Designing a minibinder against an NADPH-dependent FMN reductase

The target is an NADPH-dependent FMN reductase from Eubacteriales.

Target sequence: MKALVILGSPRKKMNTDLLLEEVIRGLKSKQVEVDKVELSRLKFDPCISCYACGRTGACYKKDDMTEIYSKFDNSDIIVIGSPIYFNSVTAITKAMIDRCQSFWSSKYVLHHASIDKSKKRKGLFVGVGGAKQGKEGFIGATMVMDLFFKAINTVYMDNMLIDNTDEVFVGDSKEMLTAAYEMGVRLAEE

Starting binder: MIYFHRRVKKSDIPKELLANYTGKSKYIWAFVDADGNPLTDDDGQPLYYDFAELTGYSDDDDDF

The two are predicted to dock like this:
């Protein structure tokens, strides 16, 4: 069993990264093989709206996204972690999602998905708000993730949404770290 | 605070929590705590969303 864990922080960020490391620890406790990708270390351009994927089911652009498509296809578990900016995921996370237009096009336009449909793929989203935004401040992000997980033939299994991290640092909260670890265990067990 | 926004089967939701729901989706989205108990707003109203109707894309036939 393989997991792809994507850190969507534009810089190395303590709160989101710490939660993802605990999810990884939970996955590894069940012998899941984990591939962690930090989007800030990749060189890729946003989608340029060329619409080539509407005819081919694949993105024409070759950059660091090229390997990401195969990582989605080969993984049984997908974990996306992102800070919440303006009620949604970060710009770099959304850029990666937009570059997955090829999966959407292959599934919904061409009716011949370019990702393995026989794989029972499971998805987790970890969202982190610095402000005390409340639960409704996450809807923009979870609605994005719902359509994204549908496009990559992945069951949006669960999420973990944390606000007020400007006042309660994730590293100082046993509750938050334990919940993230238990999510990793649950993902491995279904 | 820790929140969860879970995709739940409509048939598993108590009828009183669906009183204002008029859609046909098999699954809807609800905010819950870690134990799966529904969260409500300050007026005691449950928070649920039908992302399939909002986005126009459904996988109701794609069971887990």
């Amino acid at each position: 069993m393989k997991a792809l864990v994507i850190l969507g922080s534009p810089r190395k960020k303590m709160n989101t990264d710490l939660l993802l490391e605990e999810v990884i620890r939970g996955l590894k406790s069940k012998q899941v093989e984990v591939d962690k990708v930090e989007l800030s270390r990749l060189k890729f351009d946003p989608c340029i709206s060329c619409y080539a994927c509407g005819r081919t089911g694949a993105c024409y652009k070759k950059d660091d996204m090229t390997e990401i498509y195969s990582k989605f296809d080969n993984s049984d578990i997908i974990v996306i972690g992102s800070p919440i900016y303006f009620n949604s995921v970060t710009a770099i996370t959304k850029a990666m999602i937009d570059r997955c237009q090829s999966f959407w096009s292959s599934k919904y336009v061409l009716h011949h998905a370019s990702i393995d449909k026989s794989k029972k793929r499971k998805g987790l989203f970890v969202g982190v708000g610095g402000a005390k935004q409340g639960k409704e401040g996450f809807i923009g992000a979870t609605m994005v993730m719902d359509l994204f997980f549908k496009a990559i033939n992945t069951v949006y299994m669960d999420n973990m949404l944390i606000d007020n991290t400007d006042e309660v640092f994730v590293g100082d909260s046993k509750e938050m770290l334990t919940a993230a670890y238990e999510m990793g265990v649950r993902l491995a067990e279904e | 605070m820790i929140y969860f926004h879970r995709r739940v089967k409509k048939s598993d939701i108590p009828k009183e929590l669906l009183a204002n729901y008029t859609g046909k989706s098999k699954y809807i989205w609800a905010f819950v705590d870690a134990d799966g108990n529904p969260l409500t707003d300050d007026d005691g109203q449950p928070l649920y969303y039908d992302f399939a109707e909002l986005t126009g894309y459904s996988d109701d036939d794609d069971d887990f």

Every structure and outcome here is a prediction, and none rests on a binding measurement.

Round 1. The binder's Asp63 sits in a loop and has no lasting contact with the target. What does D63T do?

Result: The design ranks about the same, and the mutation is dropped. Thr63 finds no partner either, and a new hydrogen bond from binder Tyr57 to target Trp104 brings no evident benefit.

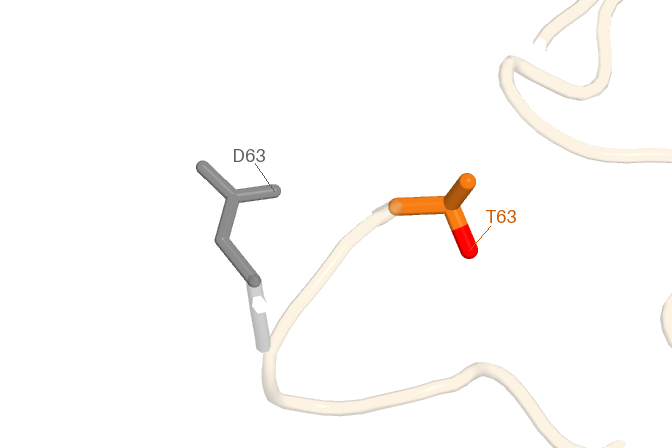
D63T, with the old binder overlaid on the new pose, the old side chain gray and the new orange; target residues, blue in close-ups, are too distant to appear. In every panel, a dashed line is a polar contact in that particular model; the text counts only contacts that most of the models share.

Round 2. On the binder's first strand, Phe4 rests against target Met160 and Met183, while Arg6 forms a salt bridge with target Asp158, near the like charge of Arg186. How does F4H/R6A fare?

Result: Computed binding holds about level, so the starting design stays. The model cannot place this variant reliably, leaving its contacts unknown.

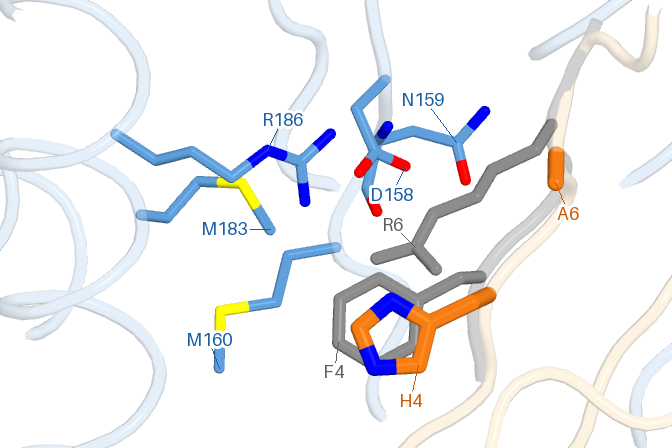
F4H/R6A with target Asp158, Met160, Met183 and Arg186.

Round 3. Besides Phe4 on its two methionines, the binder sets helix residue Leu54 against target Met143, and loop residue Tyr57 against target Trp104, Tyr108 and Leu147. What follows from F4W/L54D/Y57I?

Result: Predicted binding is much the same, and none of the three is kept. The pose is too uncertain to say why.

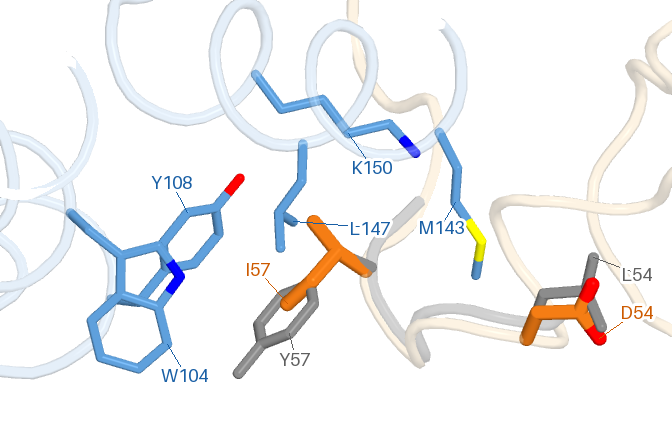
Y57I and L54D with target Trp104, Tyr108, Met143, Leu147 and Lys150.

Round 4. Leu39, in a binder loop, leans on target Lys135. Does switching to its isomer, L39I, matter?

Result: It is expected neither to help nor to hurt, and leucine stays. Ile39 only grazes Lys135, suggesting that this contact contributes little.

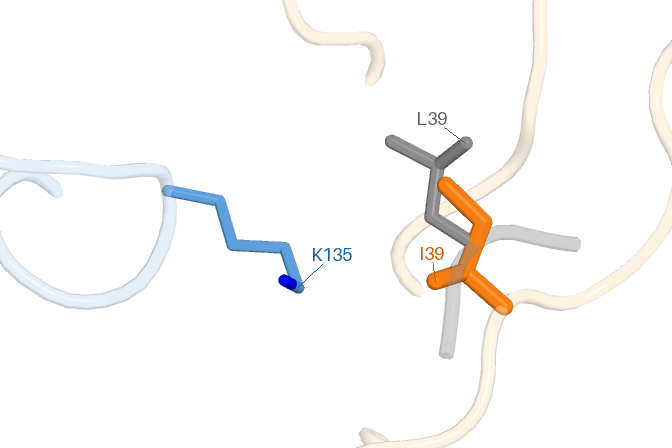
L39I beside target Lys135.

Round 5. Binder Arg6 has both an attractive neighbor, target Asp158, and a repulsive one, target Arg186. What happens when R6L removes its charge?

Result: The variant ranks worse and is set aside, with no dependable pose. The lost salt bridge is a tempting explanation, but alanine also removed the charge in round 2, alongside F4H, at no net cost.

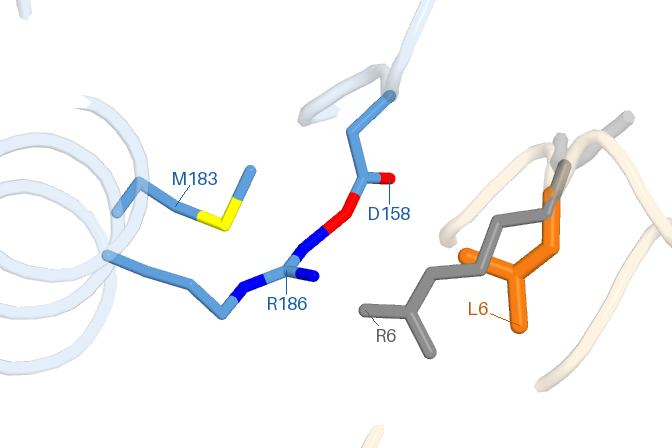
R6L with target Asp158, Met183 and Arg186.

Round 6. Phe31, on the binder's second strand, touches target Lys135 and Ile139. In the binder's loops, Gly36 has no regular partner and Ser58 just brushes target Lys150. What about F31W/G36D/S58D?

Result: The ranking hardly moves, and the set is dropped. Trp31 additionally reaches target Leu161, and Asp36 forms a salt bridge with target Arg186. Losses elsewhere, including the hydrogen bond from binder His5 to target Thr142, may offset these gains.

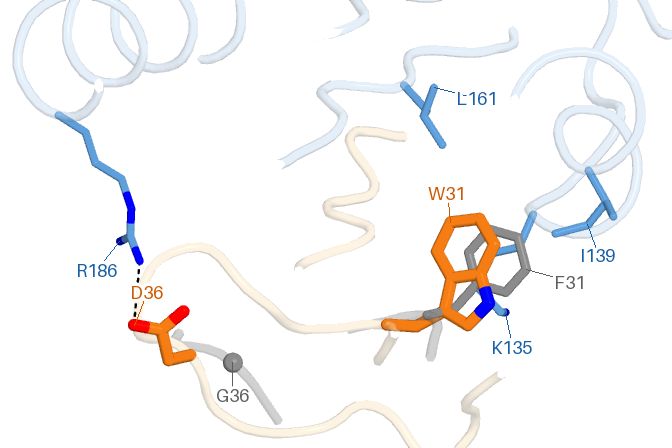
F31W and G36D with target Lys135, Ile139, Leu161 and Arg186.

Round 7. Binder Tyr57 covers the target's hydrophobic patch of Trp104, Tyr108 and Leu147. What does a charge there, Y57E, do?

Result: Computed binding is roughly unchanged, and tyrosine stays. Glu57 keeps only a glancing contact with Leu147, while binder Arg7 gains a salt bridge to target Asp146. Either the patch matters little or gains elsewhere compensate.

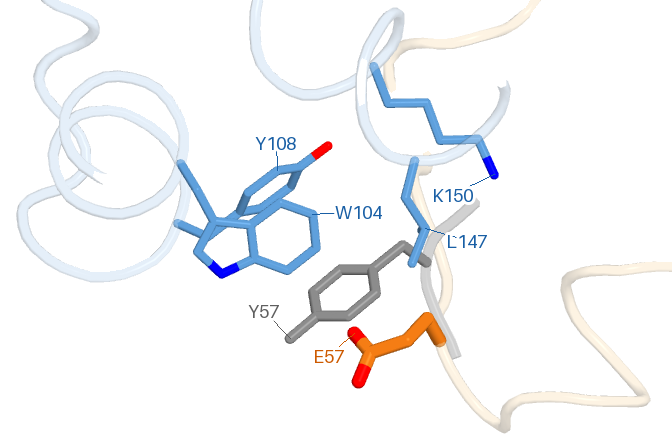
Y57E with target Trp104, Tyr108, Leu147 and Lys150.

Round 8. Binder loop residue Leu47 lies against target Lys135. How does the much bulkier L47W compare?

Result: It ranks about level with the starting design and is not adopted. With its placement uncertain, no contact explains the outcome.

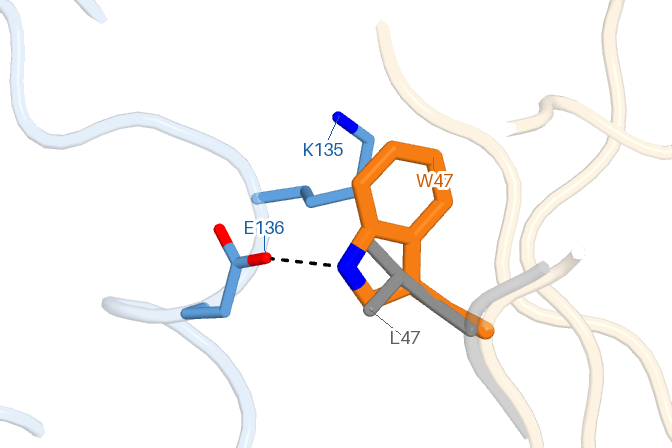
L47W near target Lys135 and Glu136.

Round 9. On the binder's strands, Ile2 nestles among target Met160, Ile162, Glu175 and Met176, His5 hydrogen-bonds to target Thr142, and Trp29 meets target Asp146 and Tyr156. What comes of I2K/H5M/W29D?

Result: This is a poorer predicted binder, and it is discarded. Putting charges in place of two hydrophobic contacts may be costly, but no reliable pose emerges and no single mutation can be blamed.

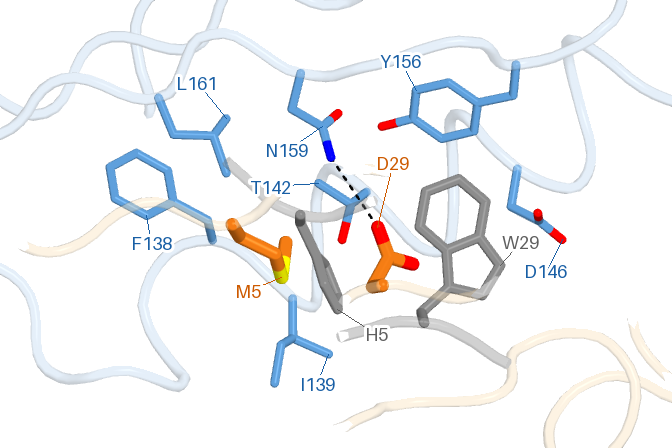
H5M and W29D with target residues including Thr142, Asp146, Tyr156 and Asn159.

Round 10. Phe51, on the binder's helix, sits against Ile139, Thr142, Met143 and Asp146 of a target helix. What does one added hydroxyl, F51Y, do?

Result: Predicted binding is far stronger, making this the best design so far. Tyr51 hydrogen-bonds to Thr142, which binder His5 no longer does, and its ring still touches Thr142, Met143 and Asp146. Tyrosine probably suits this partly polar surface because it supplies a hydrogen-bond partner while preserving most of the aromatic packing.

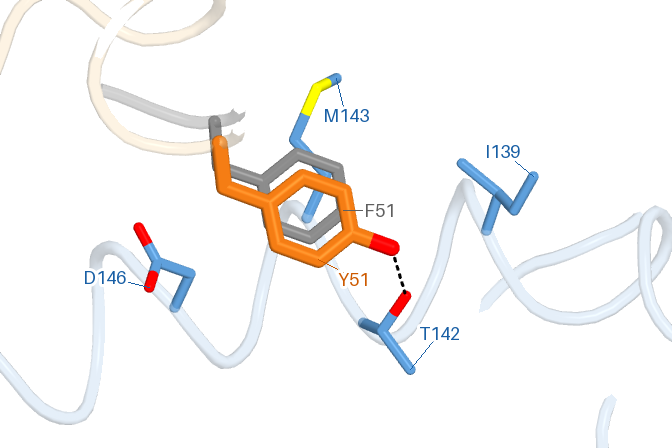
F51Y with target Ile139, Thr142, Met143 and Asp146.

Round 11. Binder Met1 holds target Asp163 through backbone hydrogen bonds. In the binder's loops, Leu47 now only skims target Glu136, and Asp61 has no stable contact. Where does M1L/L47V/D61F lead?

Result: Computed binding goes down, and the set is dropped. Leu1 keeps the backbone bonds, but neither Val47 nor Phe61 engages the target. The cost may be indirect, since the salt bridge from binder Asp59 to target Lys150 is among the contacts lost.

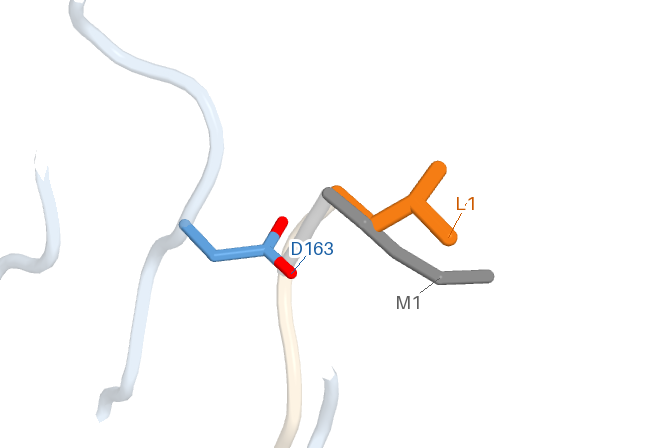
M1L beside target Asp163.

Round 12. On the binder's first strand, Phe4 now touches target Met183, and His5 touches target Thr142, Asn159 and Leu161. What is the effect of F4L/H5Q?

Result: The pair ranks better and joins F51Y in the best design so far. Leu4 settles on target Met160, Gln5 keeps the backbone pairing with Asn159 and bonds to it through its side chain too, and binder Arg7 gains a backbone hydrogen bond with target Met157. The two strands plausibly pair more fully, though the credit cannot be divided between the mutations.

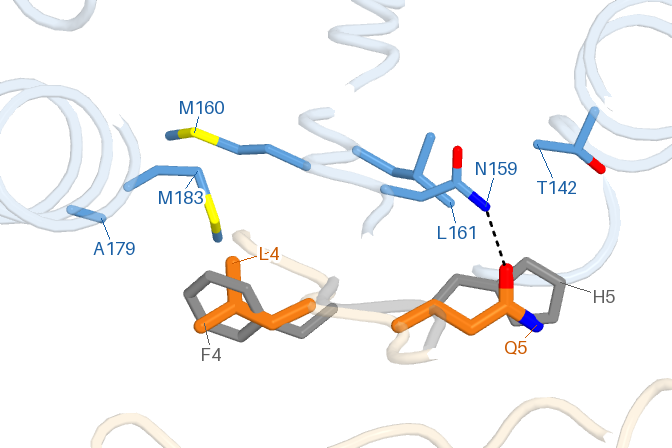
H5Q and F4L with target residues including Thr142, Asn159, Met160 and Met183.

Round 13. Binder loop residue Asp59 forms a salt bridge with target Lys150 but lies near the like charge of target Asp146. How does D59P turn out?

Result: It is expected to hurt badly, so aspartate stays. Pro59 touches target Leu147 and Lys150 without the salt bridge, and binder Tyr3 loses its hold on target Asp163. Both the missing charge and proline's constraint on the backbone could contribute.

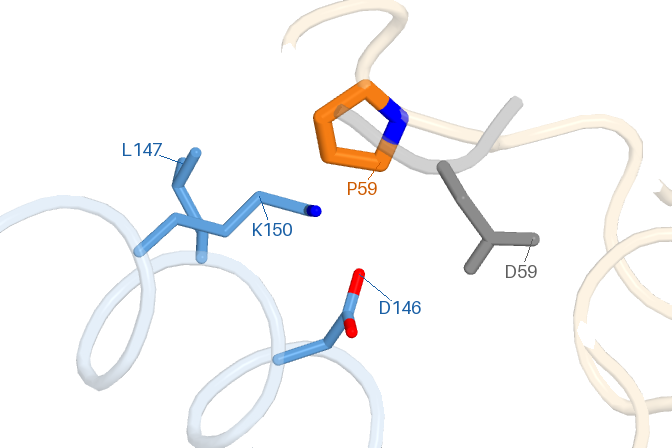
D59P, with the old binder overlaid on the new pose, near target Asp146, Leu147 and Lys150.

Round 14. Trp29, on the binder's second strand, now lies across target Tyr156, Met157 and Asp158. In a binder loop, Pro46 has no steady partner and Leu47 is back against target Lys135. What does W29H/P46L/L47Q bring?

Result: Computed binding goes up, and all three enter the best design so far. His29 stays against Tyr156 and hydrogen-bonds to its backbone, Gln47 hydrogen-bonds to Lys135, and Leu46 makes no lasting contact. The new polar bonds are a likely reason, though neither is tested alone. The gain comes even as binder Arg6 loses its salt bridge to Asp158.

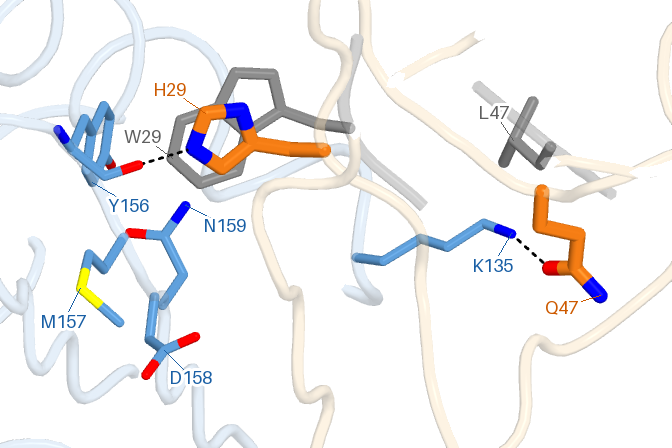
W29H and L47Q with target Lys135 and Tyr156 through Asn159.

Round 15. Binder Phe31 rests on target Lys135, and binder loop residue Ala34 scarcely reaches target Glu182. What should we expect of F31P/A34K?

Result: Predicted binding is weaker, and neither is kept. Both new residues lack stable target contacts, and binder Leu54 leaves target Ile139. Proline has no backbone NH and may disturb the second strand, although Lys34 could share the blame.

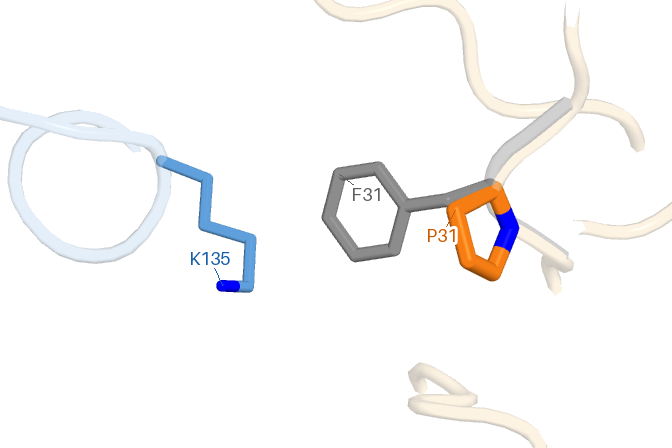
F31P near target Lys135.

Round 16. Binder Gln5, His29 and Tyr51 hydrogen-bond to target Asn159, Tyr156 and Thr142, respectively. What if Q5H/H29W/Y51F restores their starting identities?

Result: The variant ranks far worse and is discarded. His5 still bonds to Asn159, but Trp29 and Phe51 offer only packing, and binder Thr55 loses its hydrogen bond to target Asp146. Together with round 10, this points to the Tyr51 hydroxyl, though the other reversals may add to the loss.

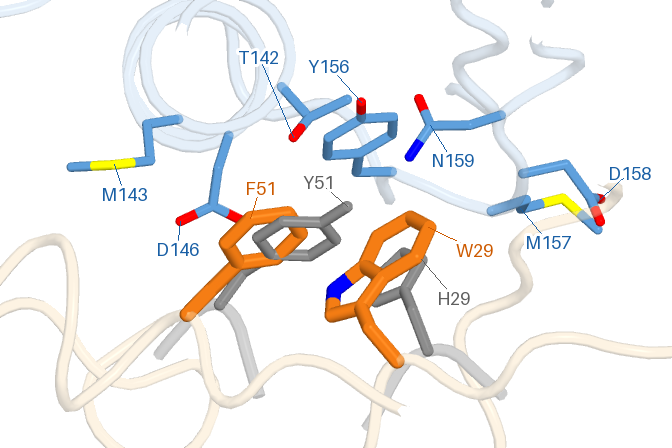
Y51F and H29W with target residues including Thr142, Asp146 and Tyr156.

Round 17. Binder Met1 pairs with the backbone of target Asp163, Phe31 touches target Lys135, and Tyr51 bonds to target Thr142. How does M1V/F31D/Y51T perform?

Result: It is a poorer predicted binder and is not carried forward. Val1 retains the backbone bonds, and Asp31 gains a salt bridge to Lys135 as binder Gln47 loses its bond there. Thr51 touches Thr142 without hydrogen-bonding to it, suggesting that the hydroxyl needs tyrosine's reach.

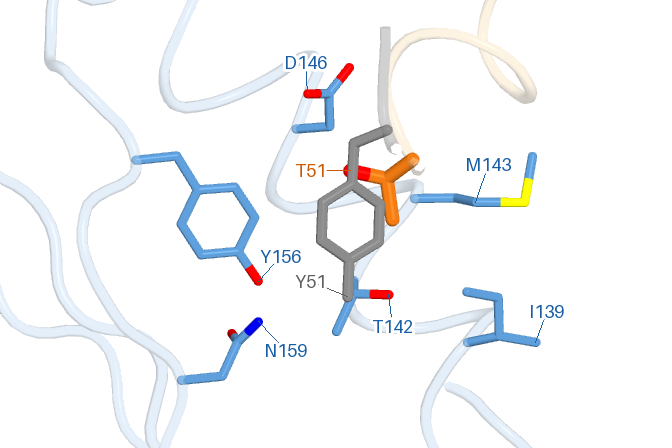
Y51T with target residues including Thr142, Met143, Asp146 and Tyr156.

Round 18. Binder Arg6 lies against target Arg186, Leu54 against target Ile139 and Met143, and Tyr57 on the target patch around Trp104. What does R6Y/L54F/Y57L change?

Result: Computed binding goes down, so the set is dropped. Tyr6 removes the repulsion and touches target Asp158, Met183 and Arg186, while Phe54 and Leu57 keep their predecessors' partners. Binder Arg7 slips off target Tyr156, but the contacts do not clearly explain the decline.

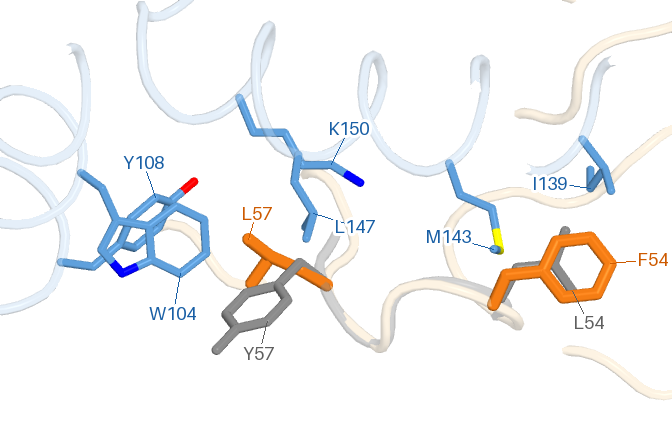
Y57L and L54F with target Trp104, Tyr108, Ile139, Met143, Leu147 and Lys150.

The best design overall comes from round 14 and carries F4L/H5Q/W29H/P46L/L47Q/F51Y. It ranks far better than the start, and its interface is predicted with confidence.

Final binder: MIYLQRRVKKSDIPKELLANYTGKSKYIHAFVDADGNPLTDDDGQLQYYDYAELTGYSDDDDDF

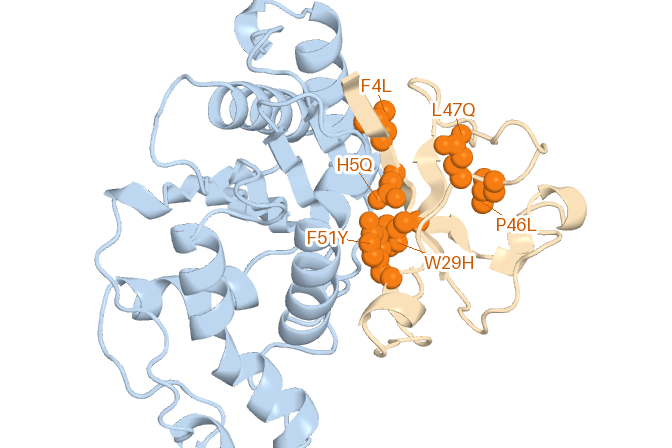
The final complex, with the target pale blue, the binder pale orange and the side chains that differ from the start as orange spheres.

What, then, does this target want? The predictions favor a binder strand paired along the target's own, with backbone hydrogen bonds from binder positions 1, 3, 5 and 7 to target Asp163, Leu161, Asn159 and Met157. Binder Ile2, Tyr3 and Leu4 add hydrophobic packing along this strand, as Leu54 does against the target helix.

The clearest side-chain preference is tyrosine at binder position 51, which combines ring packing with a hydrogen bond to target Thr142. The predictions also favor hydrogen-bonding side chains at binder positions 5, 29 and 47: glutamine for target Asn159, histidine for the backbone of target Tyr156, and glutamine for target Lys135. These three, like Leu4, arrive in groups, so their individual worth is less certain.

The predictions argue against removing the Tyr51 hydroxyl, against leucine at binder position 6, and strongly against proline in place of binder Asp59, even though that aspartate is not among the final design's steady contacts. Proline at binder position 31 and charges at 2 and 29 are suspect, on the evidence of combined mutations only. Binder positions 39, 57 and 63 tolerate the single changes tried on the starting design, and an added salt bridge or a larger side chain is no guarantee of stronger predicted binding.